Shaping a minibinder for a Fodinibius nucleotidyltransferase domain

The target, a nucleotidyltransferase domain-containing protein from Fodinibius: MKTGTKKEIQKVLRDFFSDKEQVIFVYLFGSIVDKKVFRDIDVAVYMKDIPDIISQGKLQAQLDNLLDKNVDLVLLNRLPTKNPAFAYEIMTKGELLQNKDQSIHTKYKSRVFSYYFDTAYLREQFEDAFKMRMKTQKFGERNYG

The starting design, a helical minibinder of 63 residues: SAIKREAKRVFKLASKALLASEEAGEKEPSPALRSLVYYAHAFFLIANGDPEGLDFYARNVLN

Predicted complex (target, then binder):
């Protein structure tokens, strides 16, 4: 099926996922959300049960056949622990396309934020140390008139 | 990386064959097709530095 606009792609994907009992919520992310020219469609899904790789492959193939664009499927289930920054990016900059269970979705977002901010103190500590080194290296920096 | 990009490409191609096999009425994919999907996935995990990649390879690719 050929789809050219974001709205058309959103409708096709919503319809596709509406019948998938195992799919609880769906996000779009990446270039399609930023509303620039996009070649790839990045889709993130949270599943009721984590699928085996054969089932995931079939889902990936169905998505590739459904649209005339490259579709990259990401499983959200284990993402908060495996890549907290990526999970946080999807939850904060992504677009919620479909949500079949508000309680599960709310709990998932809380887990994403918790894991992301648990690692943030390390980044903040490194940033503070880096800024301190930059300030001491800037000691004696020339003044602009 | 080149390895990650190729593993994803093979995974997508093998996955299309999985779907075609199912649509042709086959209840299970052939052992060769299953192995190809597992192989591509294992190398994708390894290329991403996922610690589970080697374990997945050992359990599902090596026999």
């Amino acid at each position: 099926m050929k789809t050219g606009t974001k709205k058309e792609i959103q409708k096709v994907l919503r319809d596709f996922f509406s019948d998938k009992e195992q799919v609880i919520f769906v996000y779009l992310f990446g270039s399609i959300v930023d509303k620039k020219v996009f070649r790839d469609i990045d889709v993130a899904v949270y599943m009721k049960d984590i699928p085996d790789i054969i089932s995931q492959g079939k889902l990936q193939a169905q998505l590739d056949n459904l649209l005339d664009k490259n579709v990259d499927l990401v499983l959200l289930n284990r993402l908060p622990t495996k890549n907290p920054a990526f999970a946080y990016e999807i939850m904060t900059k992504g677009e919620l396309l479909q949500n079949k269970d508000q309680s599960i979705h709310t709990k998932y977002k809380s887990r994403v934020f918790s894991y992301y901010f648990d690692t943030a103190y390390l980044r903040e500590q490194f940033e503070d140390a880096f800024k301190m080194r930059m300030k001491t290296q800037k000691f004696g920096e020339r003044n602009y008139g | 990386s080149a390895i990650k990009r190729e593993a994803k490409r093979v995974f997508k191609l093998a996955s299309k064959a999985l779907l075609a096999s199912e649509e042709a009425g086959e209840k299970e994919p052939s052992p060769a097709l299953r192995s190809l999907v597992y192989y591509a996935h294992a190398f994708f995990l390894i290329a991403n530095g996922d610690p589970e990649g080697l374990d997945f390879y050992a359990r599902n690719v090596l026999n």

The site centres on a target helix that runs from hydrophobic I53 and I54, past G57, K58, Q60 and A61, to acidic D64. Nearby lie N70, in a loop, and V71 and D72, in a strand. All structures and outcomes here are computed by a model, and none has been checked at the bench.

Every swap is in the binder. Each variant is built on and compared with the working design, the best so far, which is at first the starting design.

1. Q: K16, in the binder's first helix, grazes target A61, D64 and N65, while E52, in its third, forms salt bridges with target R78 and K82. What follows from K to R at position 16 and E to W at position 52?

A: The variant comes out far behind in the prediction, and the model cannot place it reliably on the target. Arginine keeps the positive charge, but tryptophan replaces an acid with a bulky ring. Either swap could be responsible.

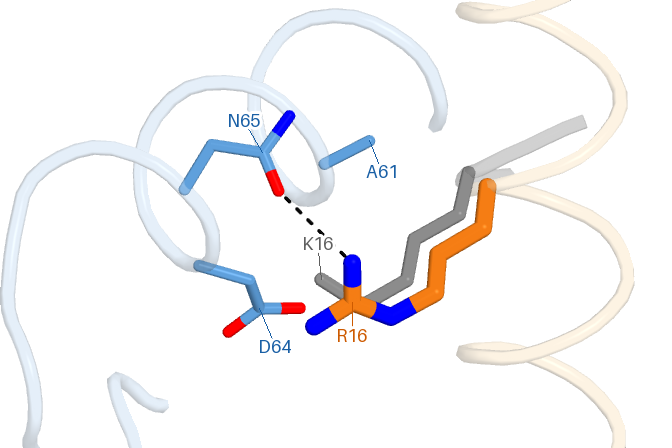
K to R at position 16 beside target A61, D64 and N65, with the old side chain gray, the new one orange and target residues blue. Throughout, dashed lines are the polar contacts of just the one model drawn; the text counts only contacts that most of the models share.

2. Q: Binder F11 rests on target I53, G57 and Q60, while L45 and L54 have no stable partner on the target. What comes of F to W at position 11, L to M at position 45 and L to E at position 54?

A: By the model, this variant is more likely to bind, and it becomes the working design. W11 covers target I53, Q56 and G57, while M45 and E54 make no lasting contact. Binder K8, K12 and S15 also gain packing. Glycine has no side chain, so G57 plausibly leaves room for the larger ring, though no swap can be credited alone.

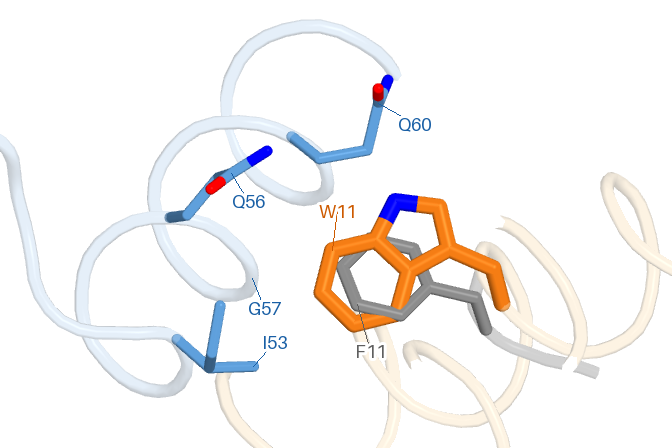
F to W at position 11, with target I53, Q56, G57 and Q60.

3. Q: Binder K16 brushes target A61, and L19 lies against target A61 and Q62. How do K to N at position 16 and L to M at position 19 fare?

A: The prediction puts them far behind. N16 hydrogen-bonds to target N65 and M19 keeps leucine's partners, so the contacts do not explain the drop. Losing a positive charge near target D64 may contribute.

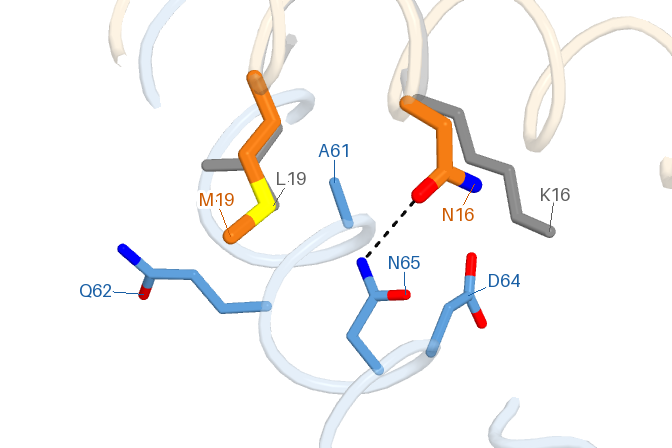
L to M at position 19 and K to N at position 16, with target A61, Q62, D64 and N65.

4. Q: In the binder's second helix, R34 just reaches target I54 and V37 sits against it. What happens with R to K at position 34 and V to I at position 37?

A: Binding becomes much less likely, by the model, which finds no dependable arrangement for the pair. Both swaps are chemically mild. Isoleucine's extra carbon might crowd target I54, but its effect cannot be separated from the lysine's.

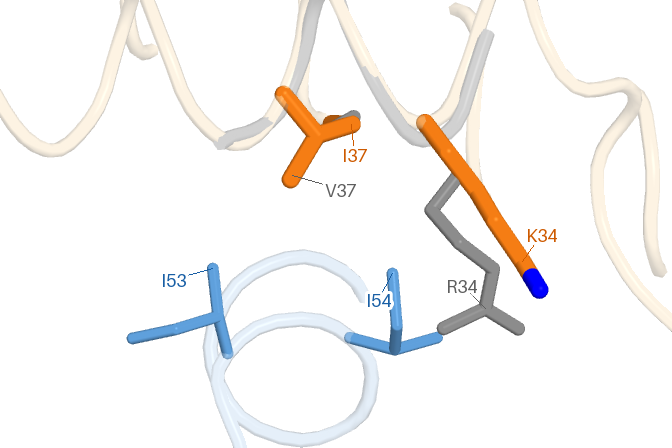
V to I at position 37 and R to K at position 34, with target I53 and I54.

5. Q: Binder Y38 covers target I53 and I54, and H41 touches target I53. Where do Y to L at position 38 and H to I at position 41 leave the design?

A: Far behind in the prediction. I41 meets both target isoleucines, but L38 has no lasting contact. Binder K16 and F44 gain contacts while K12, S15 and L18 lose some. Leucine may lack the tyrosine's reach, or branched I41 may shift how the helices sit.

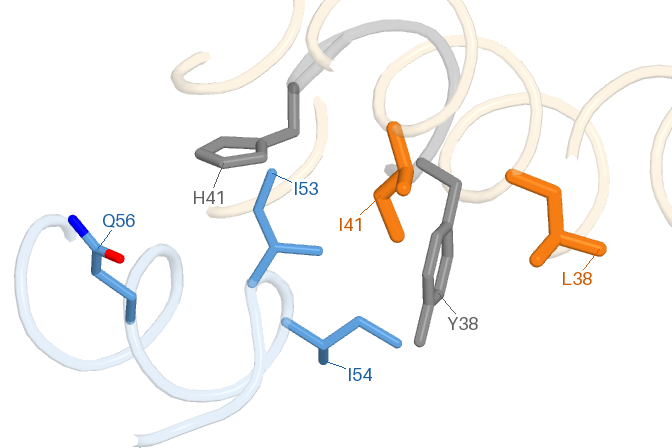
H to I at position 41 and Y to L at position 38, with target I53, I54 and Q56.

6. Q: Binder V10 has no regular contact with the target, and H41 leans on target I53. What about V to T at position 10 and H to S at position 41?

A: This pair comes out ahead in the prediction and is carried into the working design. S41 still touches target I53, and T10 stays off the interface. Binder W11 gains target Q60 and K16 settles against target A61 and D64, while K12, S15 and L18 each lose a packing contact. A small residue at 41 may let the binder seat differently, though T10 could also matter.

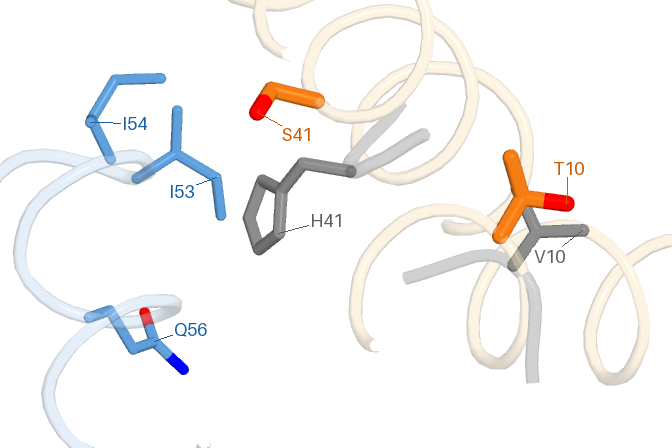
H to S at position 41 and V to T at position 10, with target I53, I54 and Q56.

7. Q: Binder K12 lies along target Q60, forms salt bridges with D64 and D72, and hydrogen-bonds to N70 and the V71 backbone. Binder K16 rests on target A61 and pairs with D64. What is the effect of K to E at position 12 and K to E at position 16?

A: The variant is far less likely to bind, by the model, and its placement is uncertain. Two negative side chains would now face the target's aspartates, probably turning attraction into repulsion.

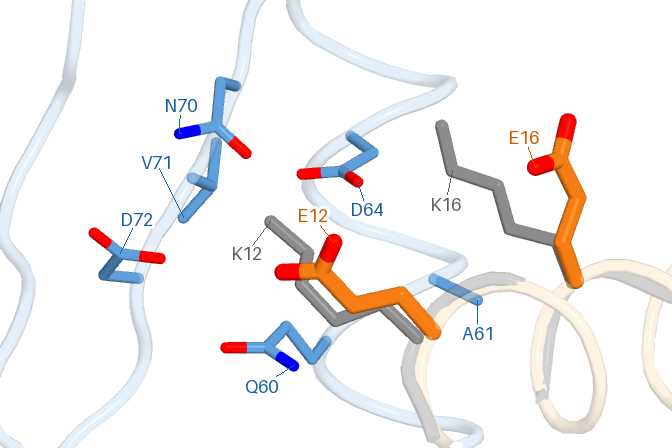
K to E at positions 12 and 16, laid onto the earlier design's pose, with target Q60, D64, N70 and D72.

8. Q: Binder L19 contacts target A61 and Q62, E52 skims target R78, and F56 sits on target I53. How does the model treat L to I at position 19, E to I at position 52 and F to H at position 56?

A: It places the variant far behind. I19 adds target K58 to its partners, but I52 and H56 have no stable ones. Binder W11, K12 and D50 gain contacts, while E22 loses its packing on target K58 and Y38 on target I54. Thinner cover over the target's isoleucines is one possible cause.

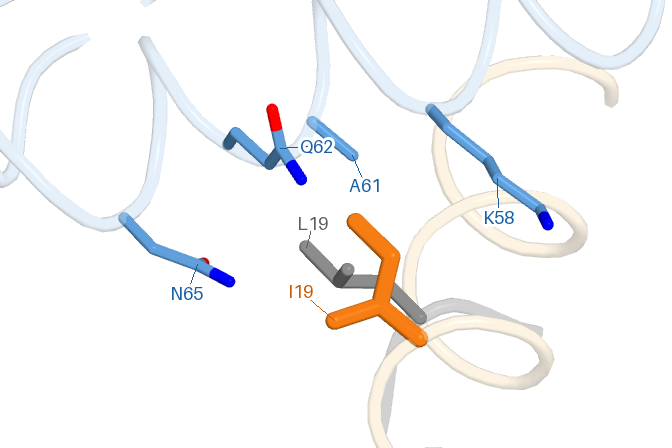
L to I at position 19, with target K58, A61, Q62 and N65.

9. Q: Binder K16 touches target A61 and pairs with D64, and L19 meets target A61 and Q62. What results from K to P at position 16 and L to H at position 19?

A: The design falls far behind in the prediction, with no trustworthy bound structure. Proline in mid-helix removes a backbone hydrogen bond and probably distorts the binder's main contact helix. Histidine is also more polar than the leucine it replaces.

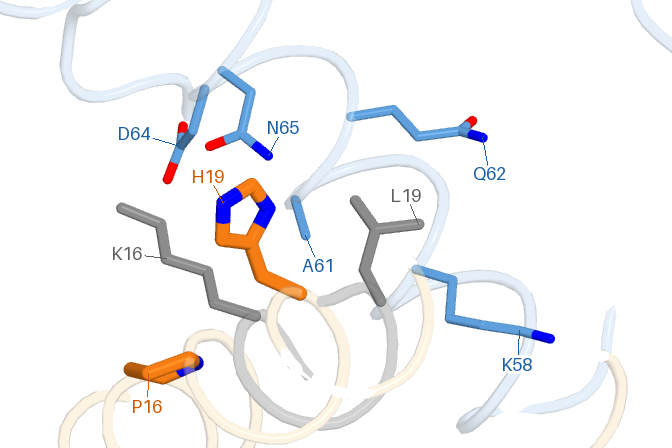
L to H at position 19 and K to P at position 16, laid onto the earlier design's pose, with target A61, Q62 and D64.

10. Q: Binder K8 forms a salt bridge with target D72, and E22 both lies against and pairs with target K58. What do K to N at position 8 and E to S at position 22 do?

A: They make the design less likely to bind, by the model. N8 has no lasting contact and S22 hardly reaches target K58. The short, neutral side chains give up a salt bridge at each end of the first helix's contact face, the likely cost.

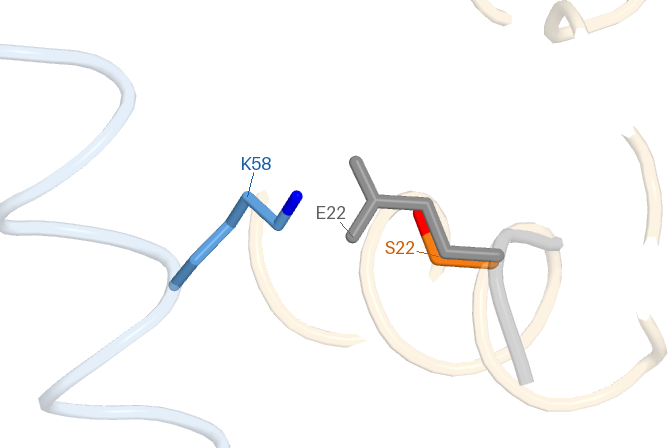
E to S at position 22, with target K58.

11. Q: Binder K12 links target Q60, D64, N70, V71 and D72, while Y38 touches target I54 and M45 now meets target I53. What follows from K to N at position 12, Y to L at position 38 and M to W at position 45?

A: This variant comes out far behind, and the model settles on no convincing complex. Asparagine is uncharged and probably too short for lysine's network. L38 also featured in variant 5, and W45 adds bulk, so all three may contribute.

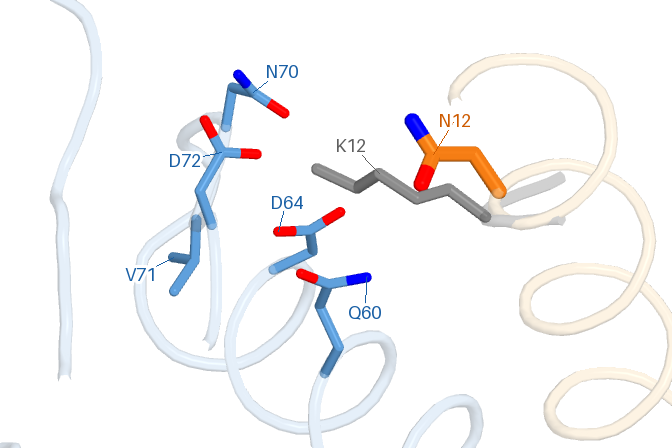
K to N at position 12, laid onto the earlier design's pose, with target Q60, D64, N70, V71 and D72.

12. Q: Binder L19 rests on target A61 and Q62, E22 pairs with target K58, and F56 touches target I53. How do L to W at position 19, E to A at position 22 and F to A at position 56 turn out?

A: By the model, binding is much less likely, and the binder's position is unresolved. The alanines remove an acid and a hydrophobic ring, while tryptophan may be too large to lie over target A61.

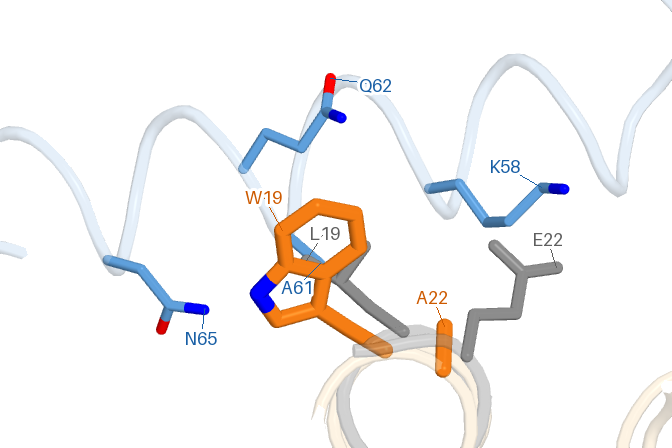
L to W at position 19 and E to A at position 22, laid onto the earlier design's pose, with target K58, A61 and Q62.

13. Q: Binder K16 contacts target A61 and pairs with D64, Y38 meets target I54, and M45 meets target I53. What comes of K to Y at position 16, Y to F at position 38 and M to Q at position 45?

A: The prediction leaves this variant far behind. Y16 keeps both partners but trades the salt bridge for a hydrogen bond. F38 moves to target I53, and Q45 loses touch. Binder K12, S15 and L18 gain packing as W11 and F44 lose some. The missing charge and reduced hydrophobic contact are both plausible causes.

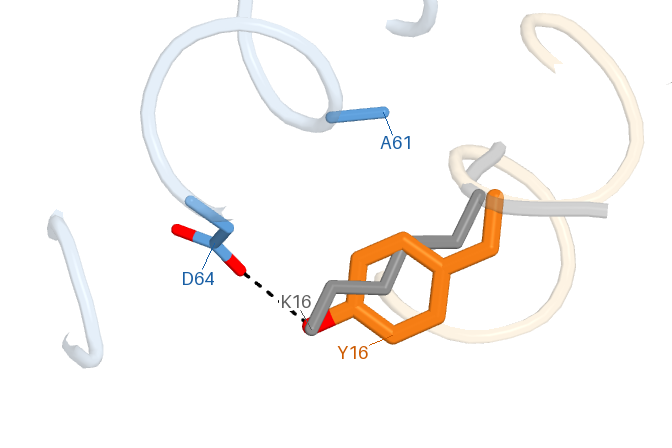
K to Y at position 16, with target A61 and D64.

14. Q: Binder S41 touches target I53, and E52 only grazes target R78. What happens with S to A at position 41 and E to G at position 52?

A: The two designs come out about level in the prediction, so the working design stands. A41 still touches target I53, and G52 has no regular partner. Apparently neither the serine hydroxyl nor the acid at 52 is essential here.

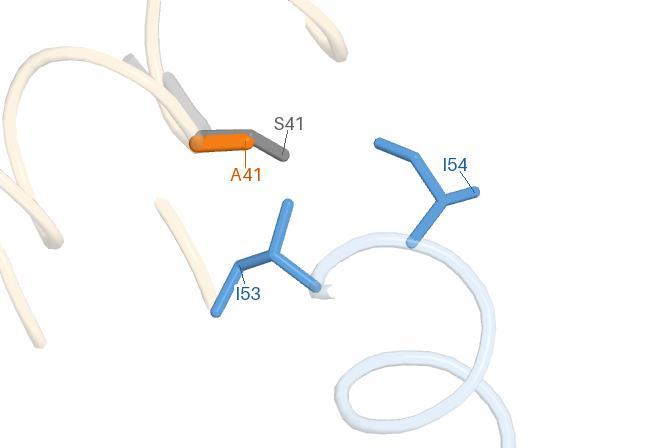
S to A at position 41, with target I53 and I54.

15. Q: Binder V37 sits against target I54, while M45 and F56 both contact target I53. Where do V to A at position 37, M to F at position 45 and F to Y at position 56 lead?

A: The variant is far less likely to bind, by the model, which gives it no reliable placement. Shrinking one side chain, stiffening another and adding a hydroxyl to the third may spoil a close fit around the target's isoleucines.

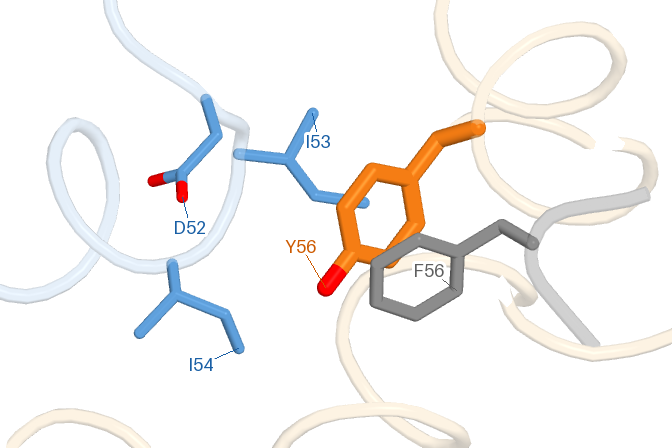
F to Y at position 56, with target D52, I53 and I54.

16. Q: Binder A2, at the start of the first helix, and L36, in the second, have no stable contact with the target. What is the effect of A to P at position 2 and L to F at position 36?

A: The variant comes out ahead in the prediction and becomes the working design. Neither new residue engages the target, so the contacts offer no explanation. Proline often suits the start of a helix, and phenylalanine might improve the binder's own packing.

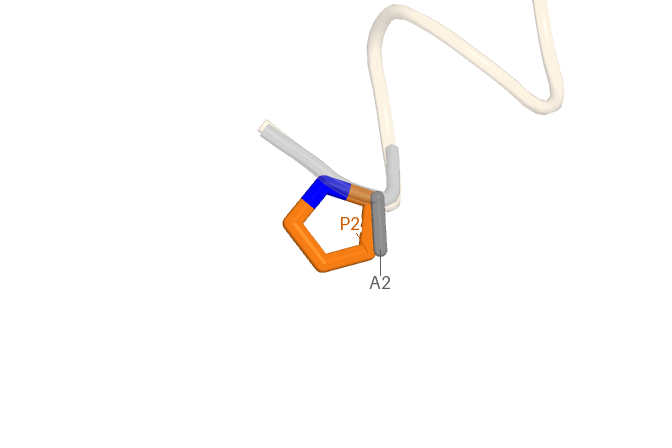
A to P at position 2, with no target residue close enough to be drawn.

17. Q: Binder K12 links target Q60, D64, N70, V71 and D72, and E22 lies against and pairs with target K58. How do K to M at position 12 and E to D at position 22 fare?

A: They come out behind in the prediction. M12 rests on target G57 and Q60, but lysine's salt bridges and hydrogen bonds are gone. D22 keeps its salt bridge without the packing, and binder W11 loses target Q60. The missing charged tip at 12 is a likely cause, though the shorter acid may contribute.

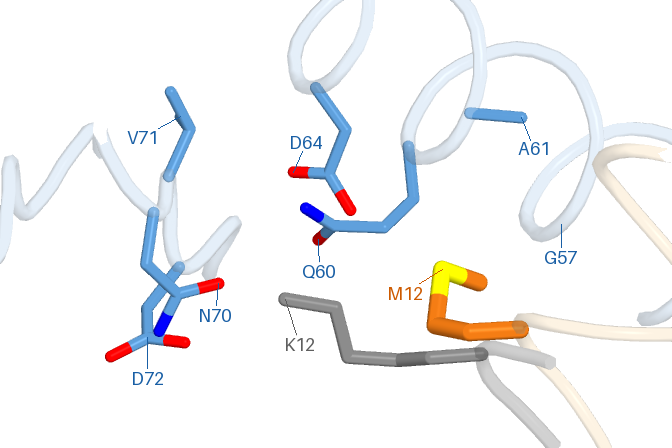
K to M at position 12, with target G57, Q60, D64, N70 and D72.

The best design overall is variant 16, which also carries the swaps of variants 2 and 6. It comes out far ahead of the starting design in the prediction, and the model is confident of its interface.

Its sequence: SPIKREAKRTWKLASKALLASEEAGEKEPSPALRSFVYYASAFFMIANGDPEGEDFYARNVLN

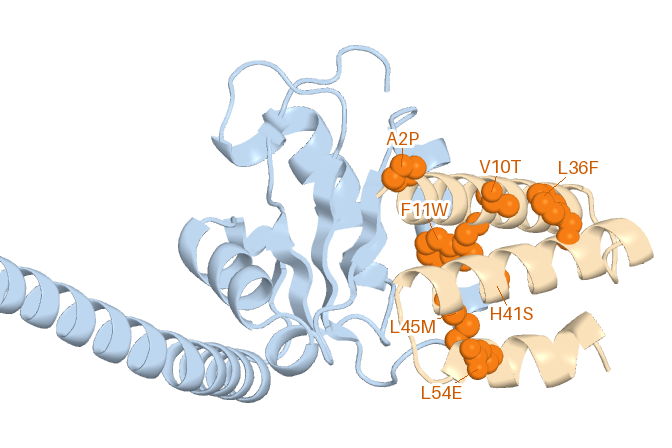
The final complex, with the target pale blue, the binder pale orange and side chains that differ from the start as orange spheres.

So what does this target want from a binder? Since swaps came in groups, the role of each position is an inference. Along the binder's first helix, the predictions favor lysines at 8, 12 and 16 facing target D64 and D72, with K12 also reaching target N70 and the V71 backbone. They favor a broad aromatic ring at 11 over target G57, leucine at 19 over target A61, and glutamate at 22 for target K58.

Around target I53 and I54, they favor the hydrophobic cover of binder V37, Y38, F44, M45 and F56, with a small serine or alanine at 41. Binder positions away from the interface, such as 2 and 36, can matter too.

The predictions disfavor reversing or removing the lysines' charges, placing proline in the middle of the first helix, and reshaping the cover over the two isoleucines at 37, 38 or 56, even with similar side chains.